# Designing a Minibinder against 2-C-methyl-D-erythritol 2,4-cyclodiphosphate Synthase

The target is bacterial 2-C-methyl-D-erythritol 2,4-cyclodiphosphate synthase.

Target sequence: MQFKIGMGYDIHKLIIGRPLKLGGIEIPFTKGPKAHSDGDVLLHALIDALLGATGKGDIGQHFPDTDAKWKDAKSTDMLVQVFKPIYEREWAVNNLDATILTEQPKLKKYIPAMREHLANILQMEKMDVNIKAGTNEECGEIGRGEAIAAQVVVLLELRPRSKHPFSIT

Starting design, a minibinder: QNLLEIVKRILEKNPEKAEPLFRITIAAIAQVQDLLDDAEDDENGDKDEIKALEEILAELFEVFKYILKNYPKEIEPYLEQQ

A model of the two together, with the target as the first chain:
Amino acid sequence: MQFKIGMGYDIHKLIIGRPLKLGGIEIPFTKGPKAHSDGDVLLHALIDALLGATGKGDIGQHFPDTDAKWKDAKSTDMLVQVFKPIYEREWAVNNLDATILTEQPKLKKYIPAMREHLANILQMEKMDVNIKAGTNEECGEIGRGEAIAAQVVVLLELRPRSKHPFSIT
Amino acid sequence: QNLLEIVKRILEKNPEKAEPLFRITIAAIAQVQDLLDDAEDDENGDKDEIKALEEILAELFEVFKYILKNYPKEIEPYLEQQ
């Protein structure tokens, strides 16, 4: 039985008028992340964690801001690109635990949809995808509503599988 | 009839009012969101109140998006101060 652990972190400034996407879910709000991609901090932290767990560096090495290929990219597509070879090498995500840090908006009602979206992409049971939301207790840029952050920890497990190619429905 | 149509009529004749309407809209979104959060956190919360607040919030976001898209120059000084 083989296991690998990875951790990821991402933070973006929040600016008025940008869409807010978290865990692949668009959330109504007046601000969204300043980013070249859609700025989904949860997916970026997850990508970073998967790369870390597999010894493949970090998100910036794989998706440089200077490469026009990734301008306006959907973070879900970046996640699929990172996870597909992990799945094909017979690694499964055993569980993941995530924390989103923002003062607003409240995320409670959107978390089930985020969990379902991630579980589908990562070929996991929803119960093994945990997402928490918290404020930064009014401290710093996050506490002033000027930034949003996420952190993710993943545990990968080597699981031999039958002949099912990677697919997302 | 709805809030967006009223705002459209005002701004067609008075585009200089886009910036103060944008500020008021953002403040209203925050206030309605706080009320909605409180209503949703109450285990005995009134489902009709929650639905009414959600509808108001949806209209306010339509106004927000409309001003952002159609009057970017009028609101640019406010956006740069944020």

Every structure and every binding effect described below is computed, by judging modelled interfaces, and none has been measured.

1. The first design carries two replacements, L to N at position 68 and Y to W at position 78, and its binding to the target is predicted to be stronger than that of the starting design. It becomes the incumbent. Position 68 lies on the binder's helix 3, where L68 rests against G17 in a target loop; N68 instead forms a side-chain hydrogen bond to the backbone of G17. Position 78, on helix 4, keeps its contact with the target's I16, now through a larger aromatic ring. The binder's I26 loses its own close contact with I16. A polar side chain probably suits exposed loop backbone, but the two replacements arrive together and neither can be credited alone.

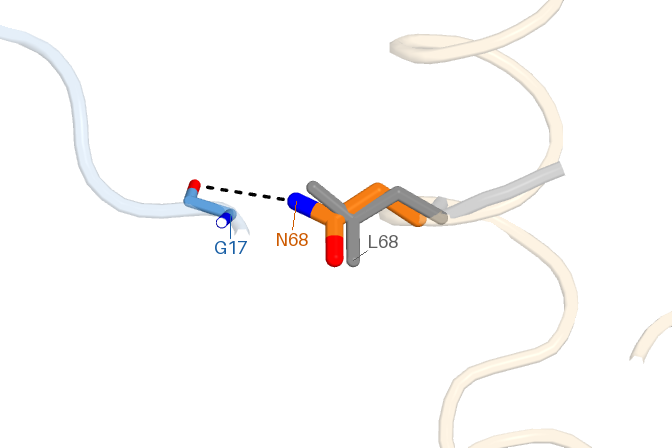
L to N at position 68, with the target's G17; the old side chain is gray, the new one orange and the target's residue blue. In every panel, a dashed line is a polar contact in that particular model; only those that persist from model to model count as bonds in the text.

2. With E to S at position 40, the interface is predicted to be worse than the incumbent's, so the incumbent stands. E40, on helix 2 of the binder, forms a salt bridge with K109, which sits on a target helix. S40 is short and uncharged, and it makes no steady contact with the target. The likely reason is the loss of a negative charge facing a positive one.

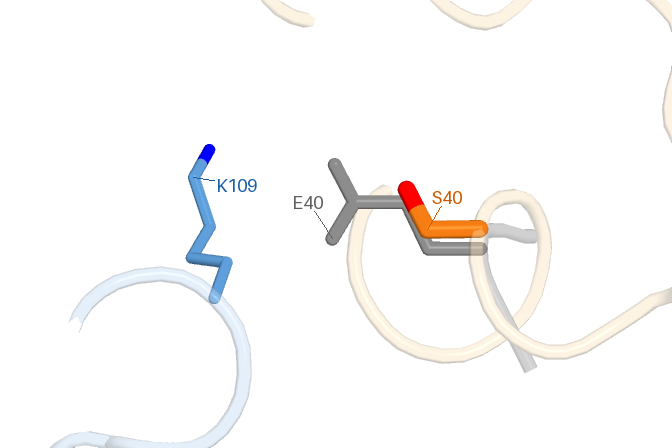
E to S at position 40, with the target's K109.

3. For the I to Q replacement at position 29, predicted affinity relative to the incumbent is far lower, and the incumbent is kept. I29, on helix 2, packs against T30 in a target loop; Q29 has only faint contact with F29 and T30. The whole modelled pose shifts as well. F22 moves from I16 to G17, I26 picks up I16 and T30, F61 loses F29, and F64 loses I16. A polar side chain probably fits poorly in this largely greasy part of the interface.

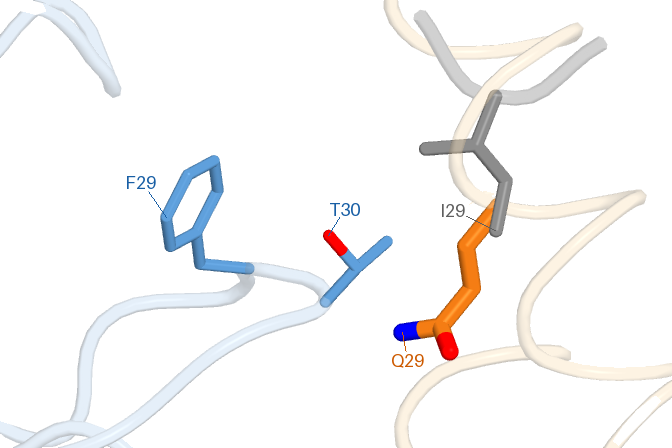
I to Q at position 29, with the target's F29 and T30.

4. N to D at position 68 revisits a residue introduced earlier, and it likely makes a poorer binder than the incumbent, which remains in place. N68 holds the backbone of the target's G17 with a side-chain hydrogen bond. D68 is nearly the same size but negatively charged, and in the model it keeps only a slight contact with G17. The inference is that the neutral amide suits this spot and the acid does not.

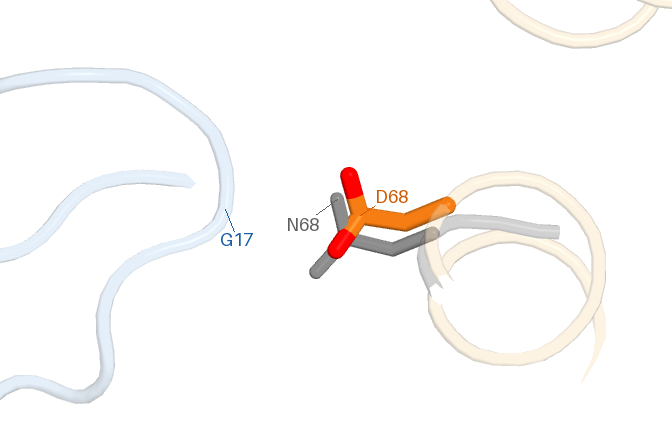
N to D at position 68, with the target's G17.

5. The next design has W to A at position 78, and its binding is predicted to be weaker than the incumbent's. The incumbent is unchanged. W78, on helix 4, lies against I16, a residue in a target strand. A78 is too small to do more than graze it. Loss of hydrophobic contact area is the probable cause.

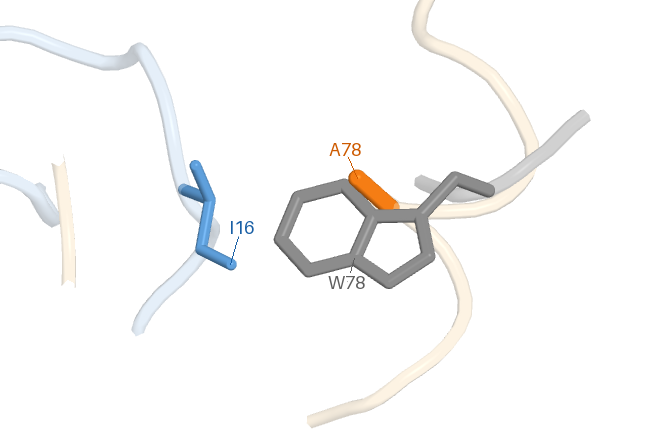
W to A at position 78, with the target's I16.

6. With K to W at position 65, the interface is predicted to be better than the incumbent's, and this design becomes the new incumbent. K65, on helix 3, has no steady contact with the target. W65 packs against G17, R18 and P19, three consecutive residues of a target loop, while the neighboring F61 gains contact with T30. A broad aromatic side chain probably buries loop surface that the lysine leaves uncovered.

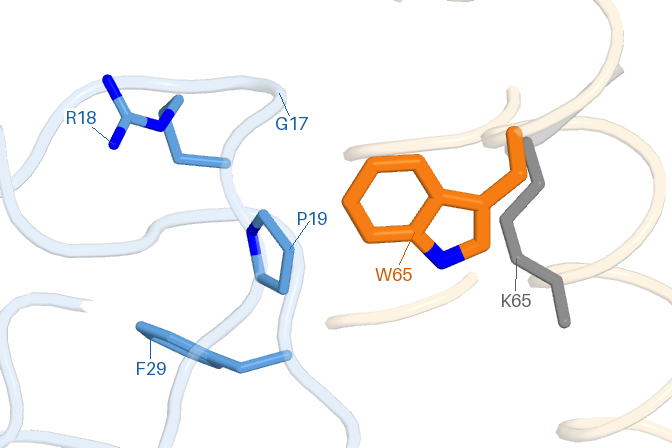
K to W at position 65, with the target's G17, R18, P19 and F29.

7. For F to W at position 61, also on helix 3, predicted affinity is lower than the incumbent's, and the incumbent stays. F61 packs against P28, F29 and T30 in a target loop. W61 touches the same three residues, and I26 even gains contact with T30, so the contacts do not explain the result. One possibility is that the bulkier ring fits less comfortably in the space that phenylalanine fills.

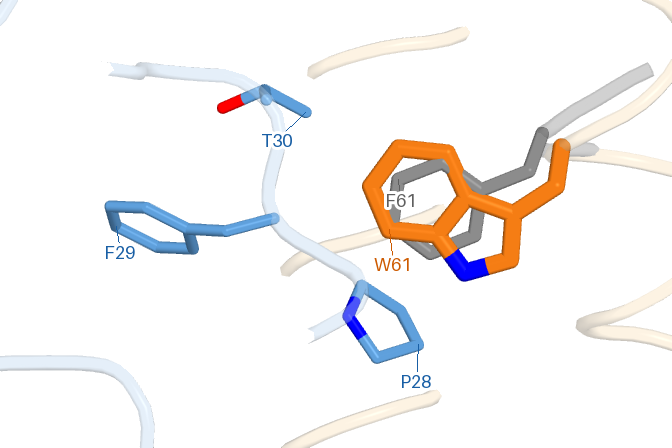
F to W at position 61, with the target's P28, F29 and T30.

8. Q to M at position 1 likely gives a better binder than the incumbent, and it is carried forward as the new one. The residue lies in the loop that begins the binder chain. Neither Q1 nor M1 has a steady contact with the target, and no other contact changes. The model therefore offers no interface explanation for the gain.

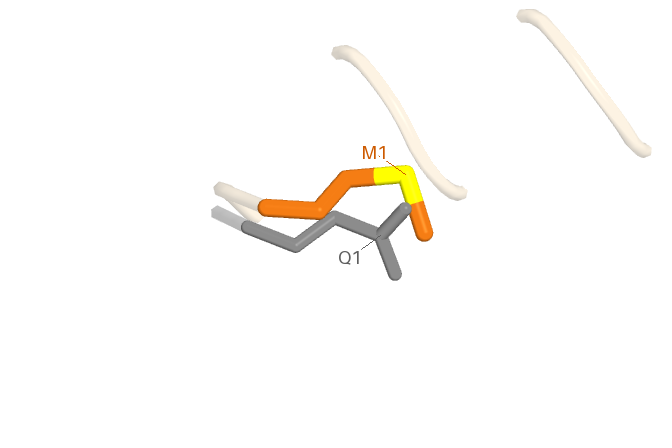
Q to M at position 1, with no target residue close enough to be drawn.

9. This design combines I to L at position 26 with D to E at position 37, both on helix 2, and its binding is predicted to be weaker than the incumbent's, which is retained. I26 only skims I16 and T30, whereas L26 packs against T30. D37 packs against K106 in a target loop, and E37 keeps that contact while adding a side-chain hydrogen bond to the K106 backbone. The binder's Q33 also gains a hydrogen bond to the backbone of P28. On contacts alone the design looks richer, so the prediction remains unexplained, and the two replacements cannot be separated.

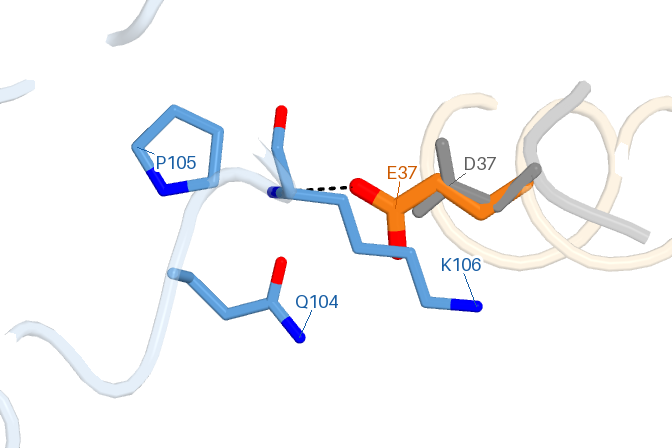
D to E at position 37, with the target's Q104, P105 and K106.

10. With L to I at position 36, the interface is predicted to be about equal to the incumbent's, and the incumbent is not replaced. This helix 2 residue lies at the margin of the interface, where both L36 and I36 brush K109 lightly. The two side chains are similar in size and equally nonpolar, which is consistent with so little change.

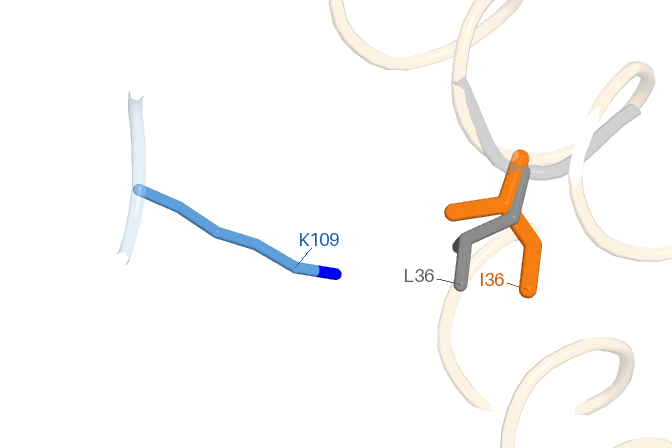
L to I at position 36, with the target's K109.

11. For the pair I to M at position 29 and D to Y at position 37, predicted affinity is lower than the incumbent's, so the incumbent holds. M29 packs against F29 where I29 packs against T30. Y37 contacts Q104 as well as K106 and forms a side-chain hydrogen bond to the backbone of K106. The binder's E54 gains a salt bridge with K109. Yet the pose shifts: F22 trades I16 for G17, I26 gains T30, and F61 loses both F29 and T30. The lost F61 contacts may outweigh the new ones, though which replacement is responsible cannot be told.

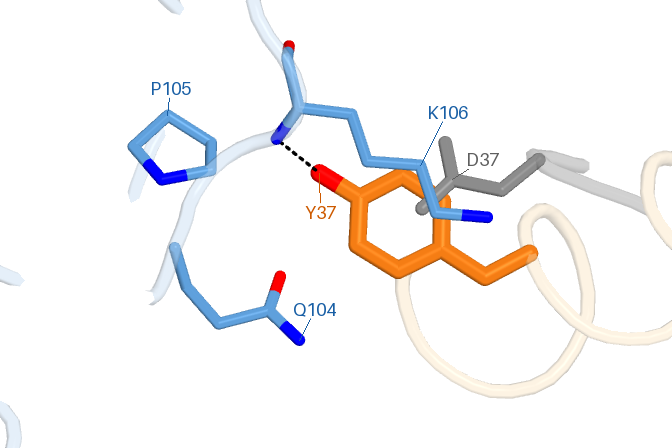
D to Y at position 37, with the target's Q104, P105 and K106.

12. D to E at position 37 together with W to Y at position 65 likely gives a far poorer binder than the incumbent, which stays. E37 still packs against K106. Y65, however, gives up G17, R18 and P19 and makes only slight contact with P28 and F29, while F61 loses T30. The smaller, more polar ring may not cover the loop as tryptophan does, but the replacement at 37 may also contribute.

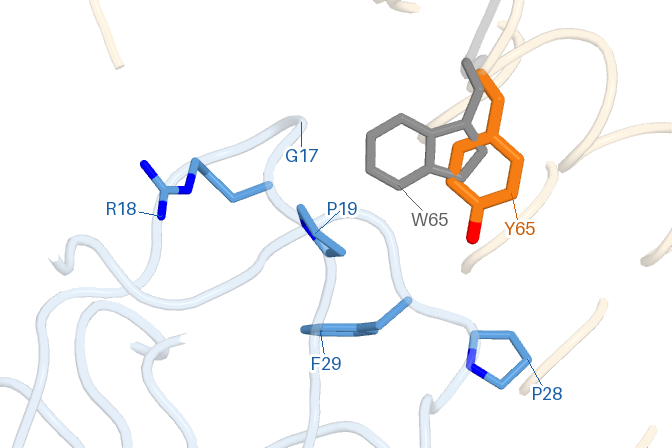
W to Y at position 65, with the target's G17, R18, P19, P28 and F29.

13. The design with E to G at position 12 is predicted to bind about as strongly as the incumbent, and the incumbent is kept. Position 12 is on helix 1, and neither E12 nor G12 has steady contact with the target. N68 no longer packs against G17 in this model, a change that evidently carries little weight in the prediction.

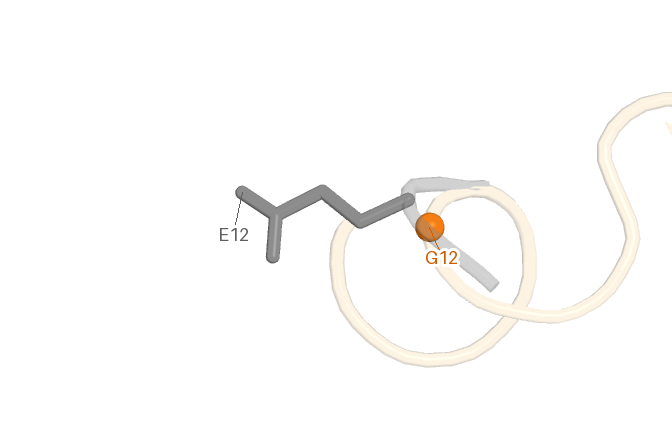
E to G at position 12, with no target residue close enough to be drawn.

14. With L to A at position 36 and F to R at position 61, the interface is predicted to be worse than the incumbent's, and the incumbent remains. A36 loses the light touch on K109. R61 keeps P28 but gives up F29 and T30, while E54 gains a salt bridge with K109. Putting a charged side chain where an aromatic one sits among loop residues is a plausible cause, although the two replacements are not tested separately.

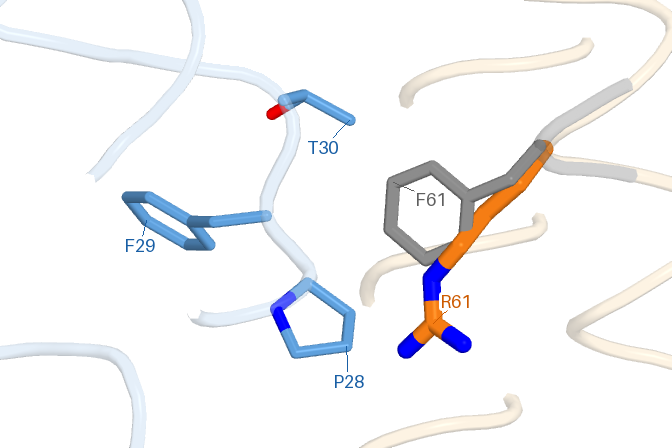
F to R at position 61, with the target's P28, F29 and T30.

15. For F to D at position 64, predicted affinity is far lower than the incumbent's, which is unchanged. F64, on helix 3, packs against I16, G17 and T30, joining the target's strand and loop surfaces. With D64 the model settles on no dependable arrangement, so no new contacts can be read. A small charged residue is probably a poor substitute for a large hydrophobic one here.

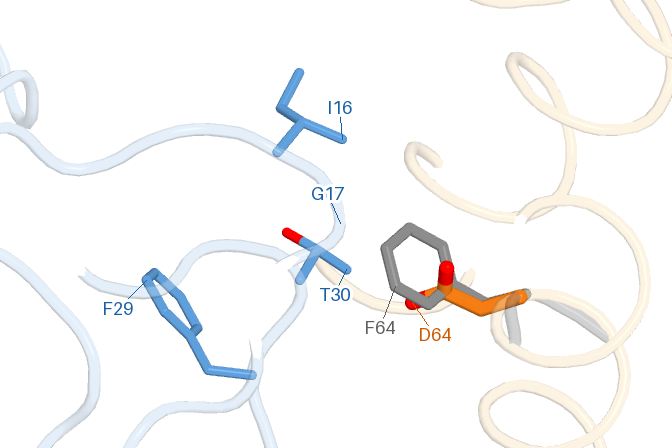
F to D at position 64, laid onto the earlier design's pose, with the target's I16, G17, F29 and T30.

16. W to I at position 65 likely gives a poorer binder than the incumbent, and the incumbent stands. I65 has no steady contact with the target, so the packing of W65 against G17, R18 and P19 disappears. F61 also loses T30, and N68 loses its packing on G17. Isoleucine is hydrophobic but probably too small to cover this loop.

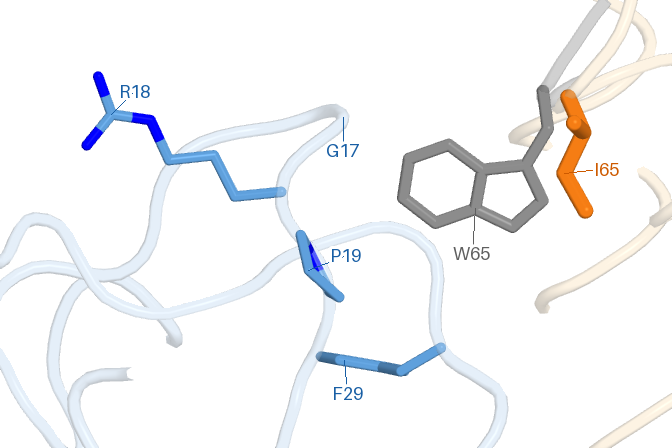
W to I at position 65, with the target's G17, R18, P19 and F29.

17. The design with F to Y at position 22, on helix 2, is predicted to bind on par with the incumbent, which is therefore retained. F22 and Y22 both pack against I16, and F61 loses its contact with T30. The added hydroxyl seems to be tolerated, as the aromatic ring still meets the same target residue.

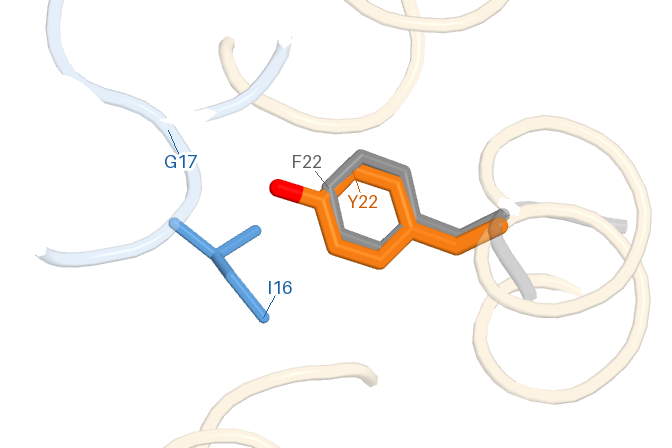
F to Y at position 22, with the target's I16 and G17.

The best design overall is the incumbent set by Q to M at position 1. It also carries W65, N68 and W78, and it is predicted to bind far better than the starting design.

Final design: MNLLEIVKRILEKNPEKAEPLFRITIAAIAQVQDLLDDAEDDENGDKDEIKALEEILAELFEVFWYINKNYPKEIEPWLEQQ

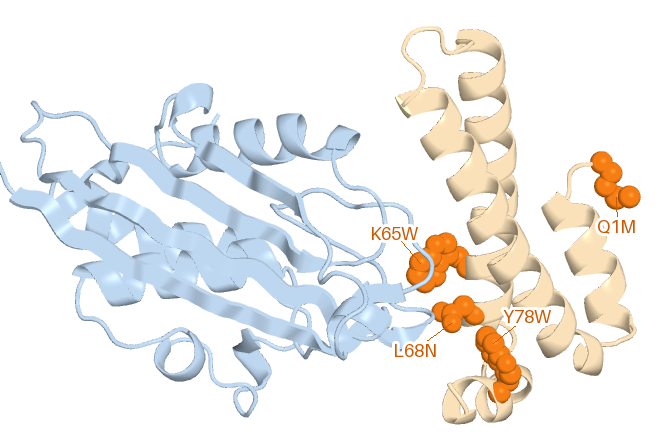
The whole final complex, with the target pale blue, the binder pale orange and the side chains that differ from the start shown as orange spheres.

What this target wants, as far as the predictions go, is a mostly hydrophobic face with a few well-placed polar groups. At position 65 they favor tryptophan against the G17, R18 and P19 loop; lysine and isoleucine fare worse, as does tyrosine in a paired change. Position 64 needs a large hydrophobic residue and should not be given an acid. Position 61 favors phenylalanine over tryptophan, and probably over arginine, which was tried only alongside another change. Position 29 favors isoleucine; glutamine is strongly disfavored, and methionine remains uncertain because it came with a second replacement.

Against I16, position 78 wants a large aromatic rather than alanine, while position 22 accepts either phenylalanine or tyrosine. Among the polar positions, 68 favors asparagine over aspartate near the G17 backbone, and 40 favors glutamate, whose charge complements K109. At position 37, the alternatives to aspartate appear only in paired designs that fare worse, so keeping it is the cautious choice. The broader caution is that added contacts do not guarantee a better prediction, and that a helpful change, such as the one at position 1, can lie outside the visible interface.